# Tuning a nanobody against a staphylococcal DUF1413 protein

The target is a DUF1413 domain-containing protein from Staphylococcus: MIKLNQVIKEALKKKTGDRFEIKELFNSDDWEKETPQHRKDLGKEFVDYVENSKDFNLIYRKSDNHKVYERL

The starting nanobody, numbered sequentially along its chain: QVQLQESGGGLVQAGGSLRLTCALSERPLSPGILGWFRQPPGKEREFVASLNLRKDRTHYTDSVKGRFTISRDNAENTLYLQMNSLKTEDTAVYYCAALDIPRGSGADDIDYWGQGTQVTVSS

Folding the sequences together gives this model.
């Protein structure tokens, strides 16, 4: 089960200026094995982390509800 | 509840400028994202620009960088989009939007959208 600490660790590997979504940080097989509710919970946990962080910026939310972030 | 109303659209020749205005109701809820989106004829609505209120950081889609500027006036609770060097490709209905991100694991994000304002760029 993917946890918030793993999301943060992978996101920090992005270079300044990179855009990313959480699902892009993991192998697609590993990401798709998570339940829909767990993916939603991770999304909410990560955006809350981002809002209090100097490492990332939230850019916008796509029509499919996935958020696009920027590595700062 | 936040209500958004766009104005400032119209017909303009290529190379011209327009300034769009989005009036937000007197009830901004929490720090979040303010943005502009557009829907070209026959296409899906697409991202144009955003302003992250907490980070005070702007972002633009590549096709408008250097030509469009998003800004706000906190005293008037107003969001702007200054559009310079307009191209026919910029023809679209422009929407302002606010993304409210409530704290807490059970709360869904809330989108607020304006009704749209038409921008038509003629050659």

Every structure here, and every gain, loss or tie, is computed rather than measured.

## Aspartate 111 to tyrosine

The binder's Asp111, in CDR3, forms a salt bridge with the target's Arg61. With tyrosine there, predicted affinity is much higher, and this variant becomes the running best. Tyr111 packs against Arg61 and hydrogen-bonds to its backbone, as the binder's Asp109 now does too. A flat ring may suit this arginine better than another negative charge.

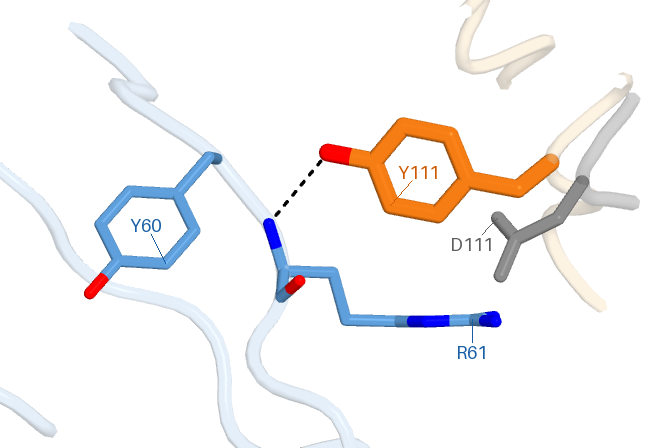
Aspartate 111 to tyrosine beside target Tyr60 and Arg61, with the old side chain gray, the new one orange and target residues blue. Dashes in these pictures mark polar contacts in a single prediction; the text follows the consensus of the predictions, so the two can differ.

## Isoleucine 101 to tryptophan

Ile101, also in CDR3, rests on the target's Val47. The swap is predicted to be harmful and is dropped. Tryptophan reaches target Glu51 and Leu58 but leaves Val47, possibly a poor trade of hydrophobic contact.

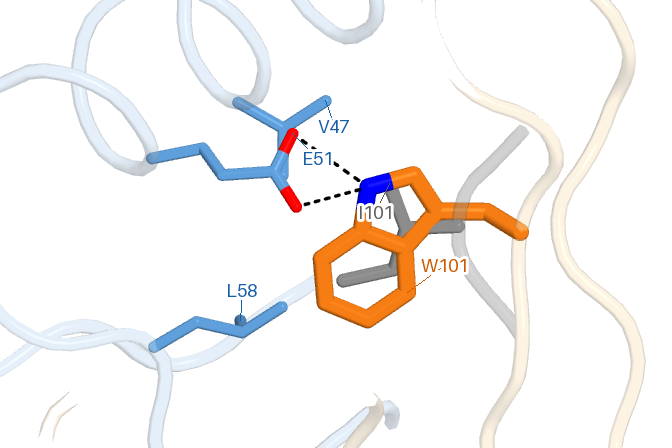
Isoleucine 101 to tryptophan, with target Val47, Glu51 and Leu58.

## Serine 50 to glutamate

In CDR2, Ser50 hydrogen-bonds to the backbone of the target's Ile59. The predicted effect is strongly negative, and no reliable complex emerges. A long, charged side chain probably cannot fit so close to the target's strand.

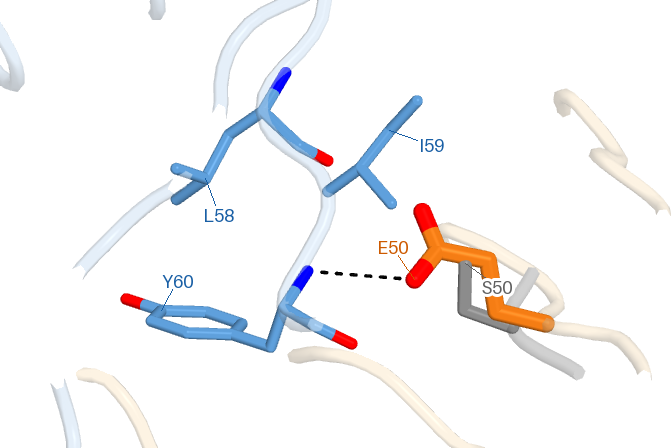
Serine 50 to glutamate, with target Leu58, Ile59 and Tyr60.

## Asparagine 52 to lysine, leucine 99 to tyrosine, aspartate 109 to glutamate, tyrosine 111 to aspartate

The binder's Asn52, in CDR2, hydrogen-bonds to target Asn57. In CDR3, Leu99 grazes target Leu58 and Arg61, Asp109 pairs with Arg61 and Lys67, and Tyr111 lies against Arg61. Predicted affinity is far lower. Lys52 gains a salt bridge to target Glu51, but positions 109 and 111 lose their hydrogen bonds to Arg61's backbone, and the binder's Lys55 loses much of its hold. These losses may outweigh the gain.

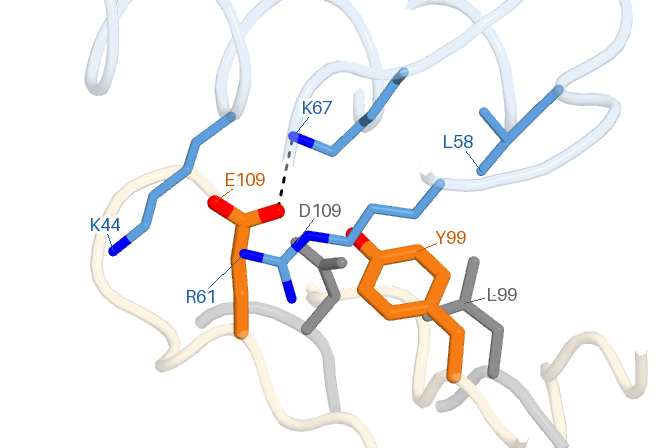
Aspartate 109 to glutamate and leucine 99 to tyrosine, with target Lys44, Leu58, Arg61 and Lys67.

## Arginine 57 to proline, leucine 99 to alanine, glycine 106 to tyrosine, aspartate 109 to serine

Arg57, in CDR2, packs on the target's Asn57 and Leu72 and pairs with Glu70. Leu99 and Gly106 only brush the target, while Asp109 holds its Arg61 and Lys67. The combination is predicted to be highly deleterious. With no dependable pose, lost salt bridges and distorted loops are both plausible explanations.

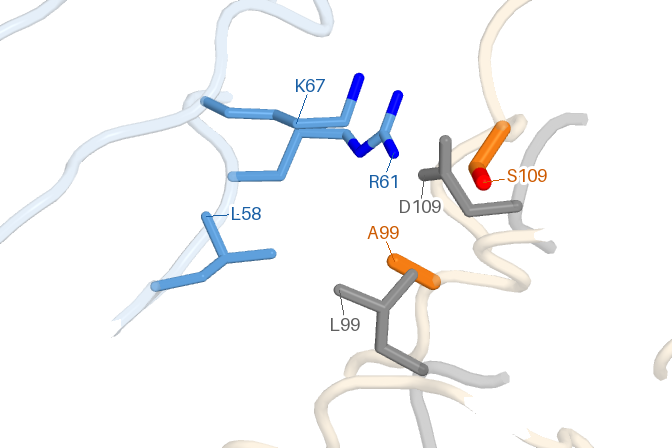
Aspartate 109 to serine and leucine 99 to alanine, with target Leu58, Arg61 and Lys67.

## Serine 50 to methionine, arginine 57 to leucine, histidine 59 to phenylalanine, aspartate 109 to arginine

Ser50, Arg57 and Asp109 make the polar contacts already described, and His59, in CDR2, touches target Arg19, Ile59 and Glu70. Predicted affinity is again much lower, and the placement is uncertain. Methionine may crowd the strand, and Arg109 would face a positive patch, but neither effect is isolated.

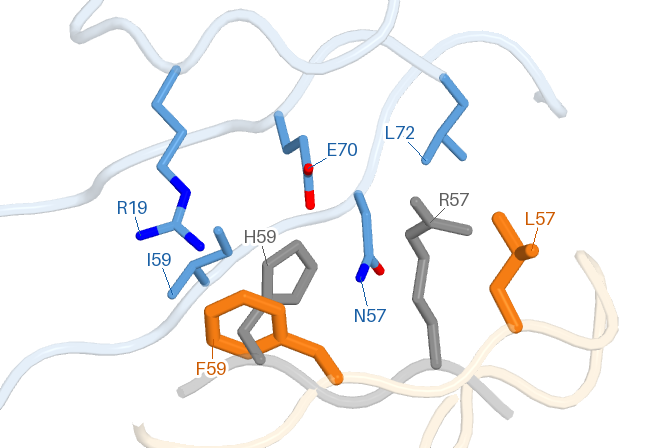
Histidine 59 to phenylalanine and arginine 57 to leucine, with target Arg19, Asn57, Ile59, Glu70 and Leu72.

## Leucine 99 to arginine

Leu99 sits just within reach of the target's Leu58 and Arg61. This swap is predicted to be very harmful. Arg99 forms a salt bridge with target Glu51, but the binder's Ile101 comes off Val47 and Asp109 loses its bond to Arg61's backbone. The long, charged side chain seems to unsettle its neighbors.

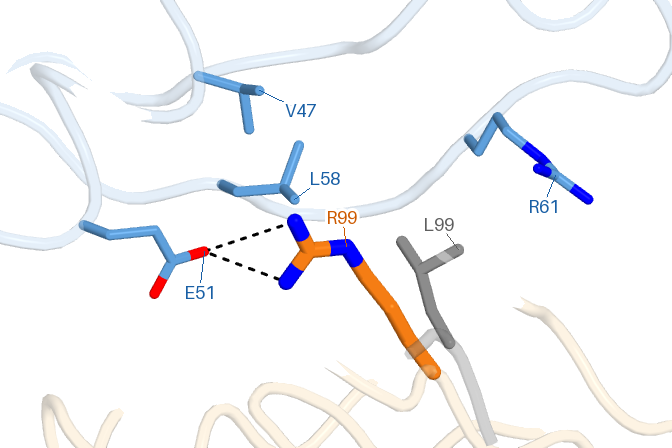
Leucine 99 to arginine, with target Val47, Glu51, Leu58 and Arg61.

## Arginine 57 to lysine, isoleucine 101 to histidine, aspartate 109 to asparagine, tyrosine 111 to aspartate

Arg57 pairs with target Glu70, Ile101 covers Val47, and Asp109 and Tyr111 grip Arg61. Together the swaps have a large negative predicted effect. The Glu70 and Val47 contacts vanish, neutral Asn109 makes no salt bridges, and the tyrosine ring is gone. The damage may well be shared.

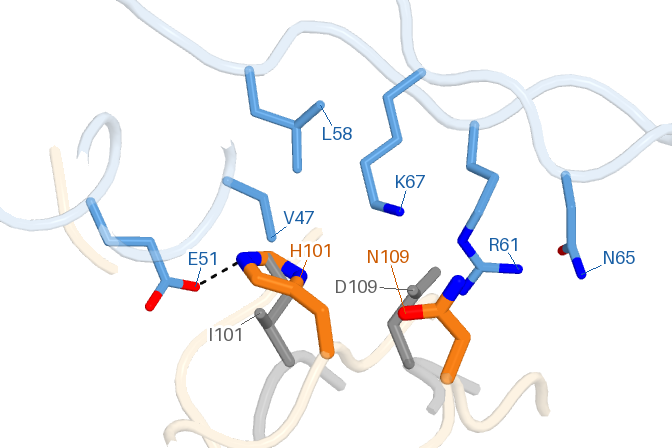
Isoleucine 101 to histidine and aspartate 109 to asparagine, with target Val47, Leu58, Arg61 and Lys67.

## Arginine 57 to threonine

Here Arg57, which touches target Asn57, Glu70 and Leu72, changes alone. The swap is predicted to be neutral, and the running best stays. Threonine gives up Glu70 and Leu72 but hydrogen-bonds to Asn57, suggesting that the salt bridge is replaceable.

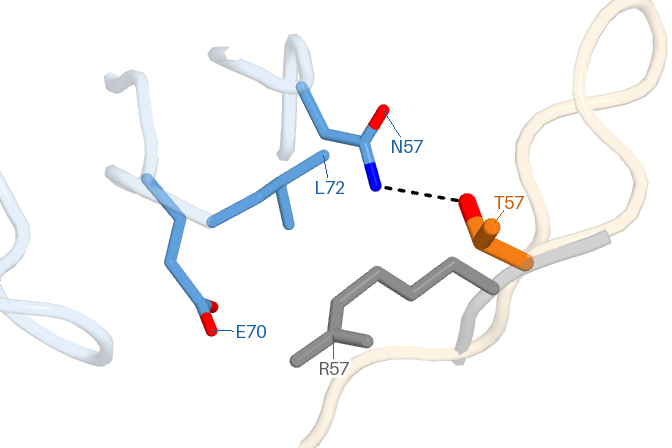
Arginine 57 to threonine, with target Asn57, Glu70 and Leu72.

## Isoleucine 33 to valine

Ile33, in CDR1, packs against the target's Leu58. Predicted affinity is higher with valine, which joins Tyr111 in the running best. The Leu58 contact persists. A smaller side chain may fit more comfortably, though the contacts do not explain the gain.

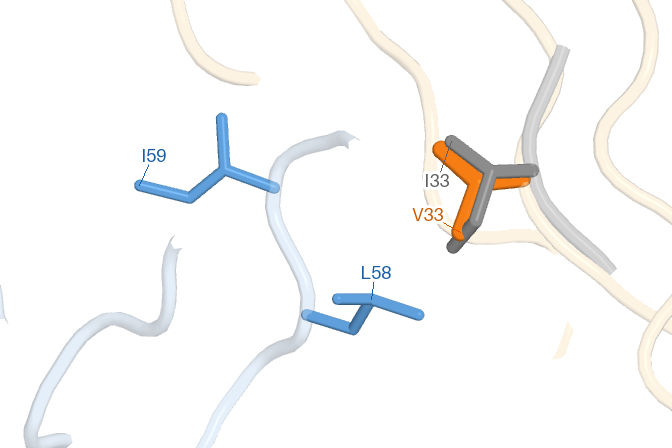
Isoleucine 33 to valine, with target Leu58 and Ile59.

## Arginine 54 to glycine

Arg54, in CDR2, hydrogen-bonds to the target's Asn52 and the backbone of Glu51. Removing its side chain is predicted to be harmless, with no gain to carry forward. Glycine makes no lasting contact, but the binder's Lys55 now packs on target Val50 and Asn57, perhaps compensating.

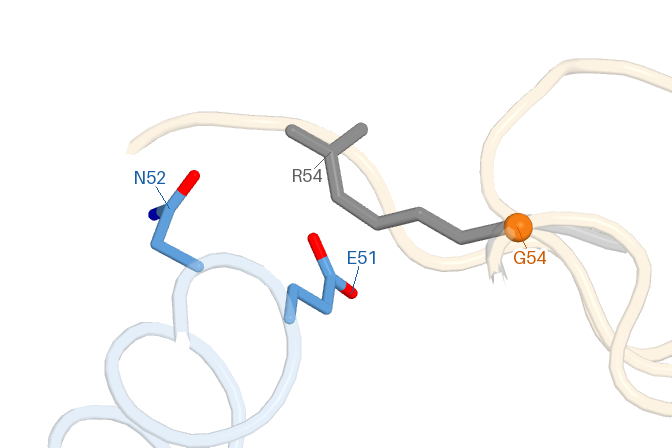
Arginine 54 to glycine, with target Glu51 and Asn52.

## Arginine 57 to asparagine, aspartate 108 to tyrosine, isoleucine 110 to leucine, tyrosine 111 to phenylalanine

Arg57 lies on target Asn57 and Leu72. In CDR3, Asp108 pairs with target Lys40 and Lys44, Ile110 skims Arg61, and Tyr111 bonds to its backbone. The set is predicted to be strongly deleterious. Position 108 loses both salt bridges, Phe111 packs without a hydrogen bond, and Asp109 loses its bonds to Arg61. A weakened polar network is the likely cause.

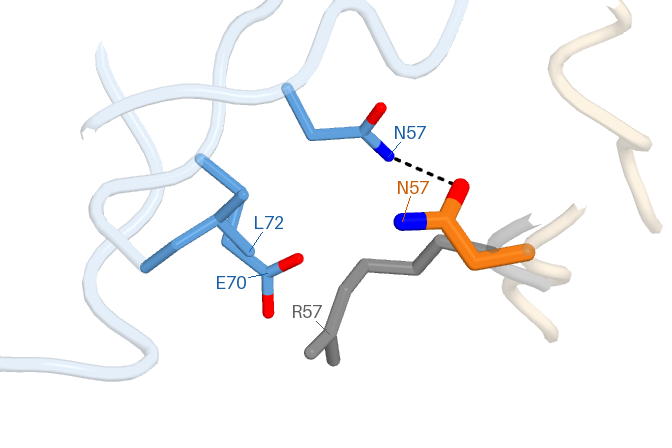
Arginine 57 to asparagine, with target Asn57, Glu70 and Leu72.

## Histidine 59 to phenylalanine, leucine 99 to isoleucine, isoleucine 101 to leucine, aspartate 109 to methionine

His59 rests on target Arg19 and Ile59, Leu99 is near Leu58, Ile101 now spans Val47, Glu51 and Leu58, and Asp109 bridges Arg61 and Lys67. Predicted affinity ends up far lower. Met109 keeps the bond to Arg61's backbone but cannot pair charges, and Leu101 retains only Glu51. Either loss could matter.

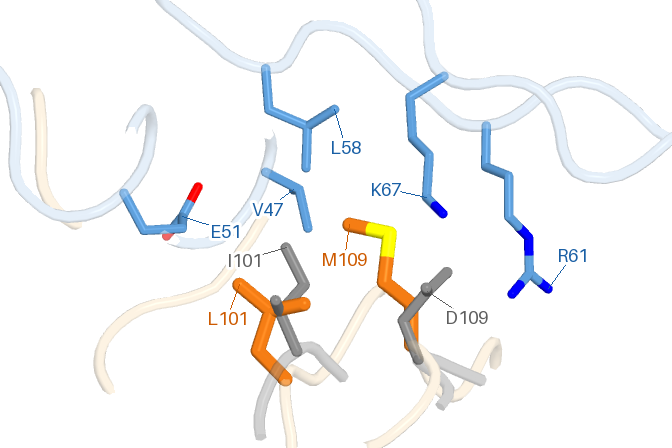
Aspartate 109 to methionine and isoleucine 101 to leucine, with target Val47, Glu51, Leu58, Arg61 and Lys67.

## Proline 31 to valine, arginine 54 to proline, histidine 59 to phenylalanine, tyrosine 111 to isoleucine

Pro31, in CDR1, has no regular partner. Arg54 touches target Glu51 and Asn52, His59 meets Arg19 and Ile59, and Tyr111 holds Arg61. The predicted effect is sharply negative. Ile111 packs on Arg61 without the backbone bond, and several CDR2 contacts shift, possibly because proline constrains that loop.

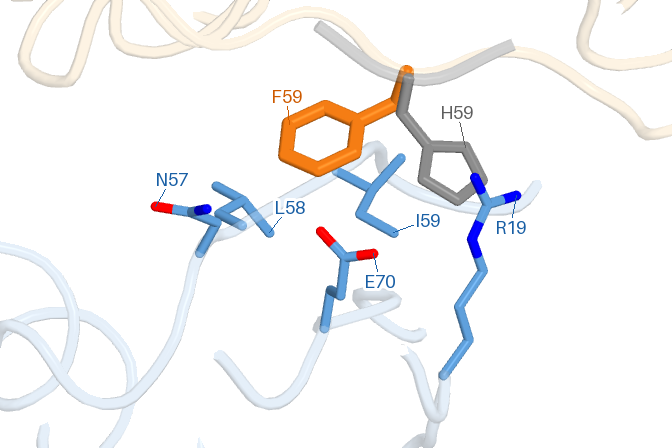
Histidine 59 to phenylalanine, with target Arg19, Asn57, Ile59 and Glu70.

## Aspartate 56 to glycine

Asp56, in CDR2, makes no persistent contact with the target. Predicted affinity is essentially unchanged, and the swap is not kept. Glycine makes none either, so this side chain probably contributes little.

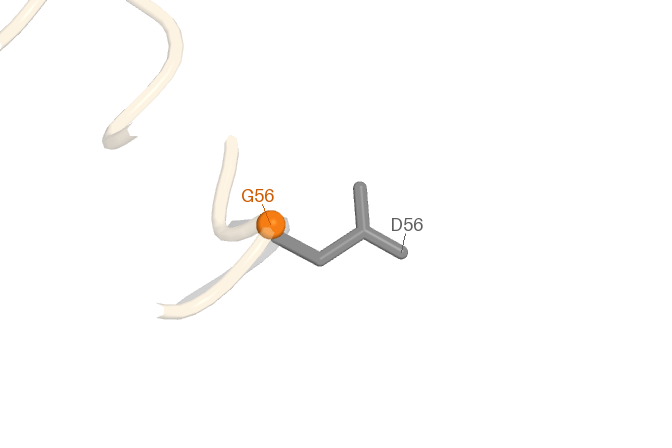
Aspartate 56 to glycine, with no target residue near enough to draw.

## Proline 31 to glycine, arginine 54 to glycine, aspartate 100 to leucine, isoleucine 101 to tryptophan

Pro31 and CDR3's Asp100 lack steady partners, Arg54 contacts target Glu51 and Asn52, and Ile101 covers Val47, Glu51 and Leu58. This variant is predicted to be beneficial and becomes the running best. Gly31, Gly54 and Leu100 make no steady contacts, while Trp101 packs on both Val47 and Leu58. Tryptophan missed Val47 when tried alone, so the altered surroundings may seat it better, though no single swap can take the credit.

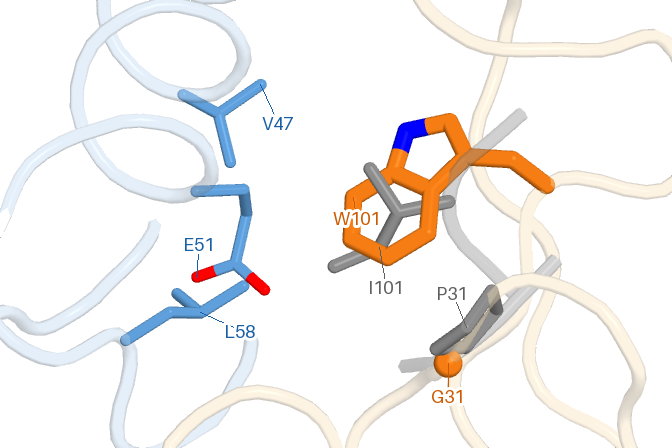
Isoleucine 101 to tryptophan and proline 31 to glycine, with target Val47, Glu51 and Leu58.

## Serine 50 to lysine

Ser50 still bonds to the backbone of target Ile59. Lysine is predicted to be severely harmful, leaving no trustworthy pose. Since both charges fare badly here, size or burial of charge probably matters more than sign.

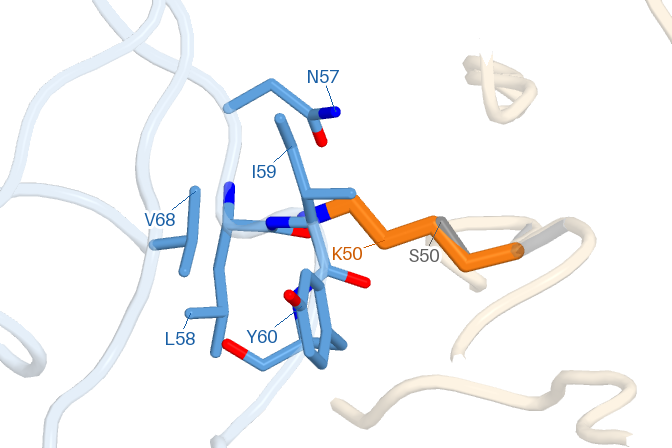
Serine 50 to lysine laid onto the earlier design's pose, with target Asn57, Leu58, Ile59, Tyr60 and Val68.

## Serine 50 to isoleucine

This swap puts an uncharged, branched side chain in place of the hydroxyl facing target Ile59. Predicted affinity is much lower, again without a settled complex. Charge alone cannot explain the pattern, so the site likely needs serine's small size, its hydrogen bond, or both.

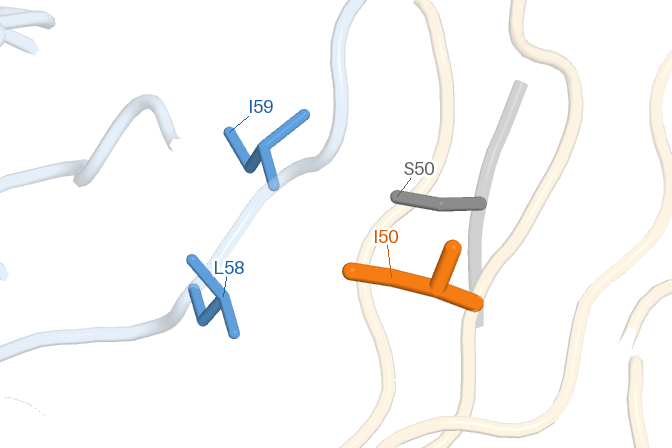
Serine 50 to isoleucine, with target Leu58 and Ile59.

## What this target wants

The best design carries Gly31, Val33, Gly54, Leu100, Trp101 and Tyr111. Its modelled interface is confident, and its predicted affinity is far higher than the starting nanobody's.

Its sequence is: QVQLQESGGGLVQAGGSLRLTCALSERPLSGGVLGWFRQPPGKEREFVASLNLGKDRTHYTDSVKGRFTISRDNAENTLYLQMNSLKTEDTAVYYCAALLWPRGSGADDIYYWGQGTQVTVSS

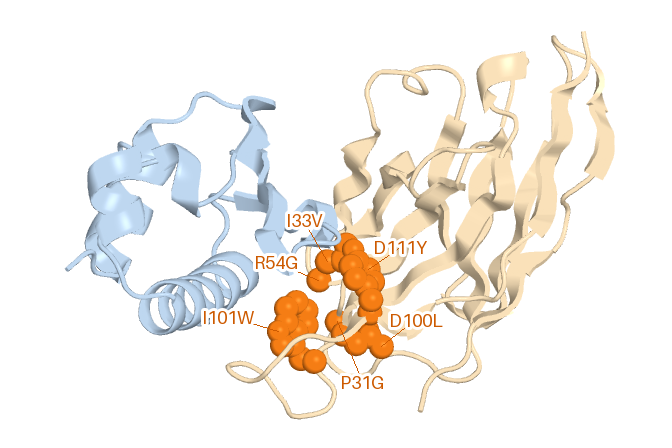
The final complex, with the target pale blue, the binder pale orange and the changed side chains as orange spheres.

The predictions favor a close fit along the target's strand from Asn57 to Arg61. On the binder, that means small, polar Ser50 against Ile59's backbone, compact Val33 on Leu58, and framework Phe37 and Phe47 on Tyr60. The binder's Asn52 and Lys55 add hydrogen bonds around target Glu51 and Asn57.

In CDR3, the models favor tyrosine at 111 for Arg61, and aspartates at 108 and 109 for the target's Lys44, Arg61 and Lys67, although those aspartates were only changed in combinations. Position 101 appears to need a hydrophobic side chain that keeps touching Val47.

Binder positions 54, 56 and 57 tolerate the smaller residues tried singly. The predictions argue against bulk at 50, arginine at 99, and adding salt bridges at the cost of packing and backbone hydrogen bonds.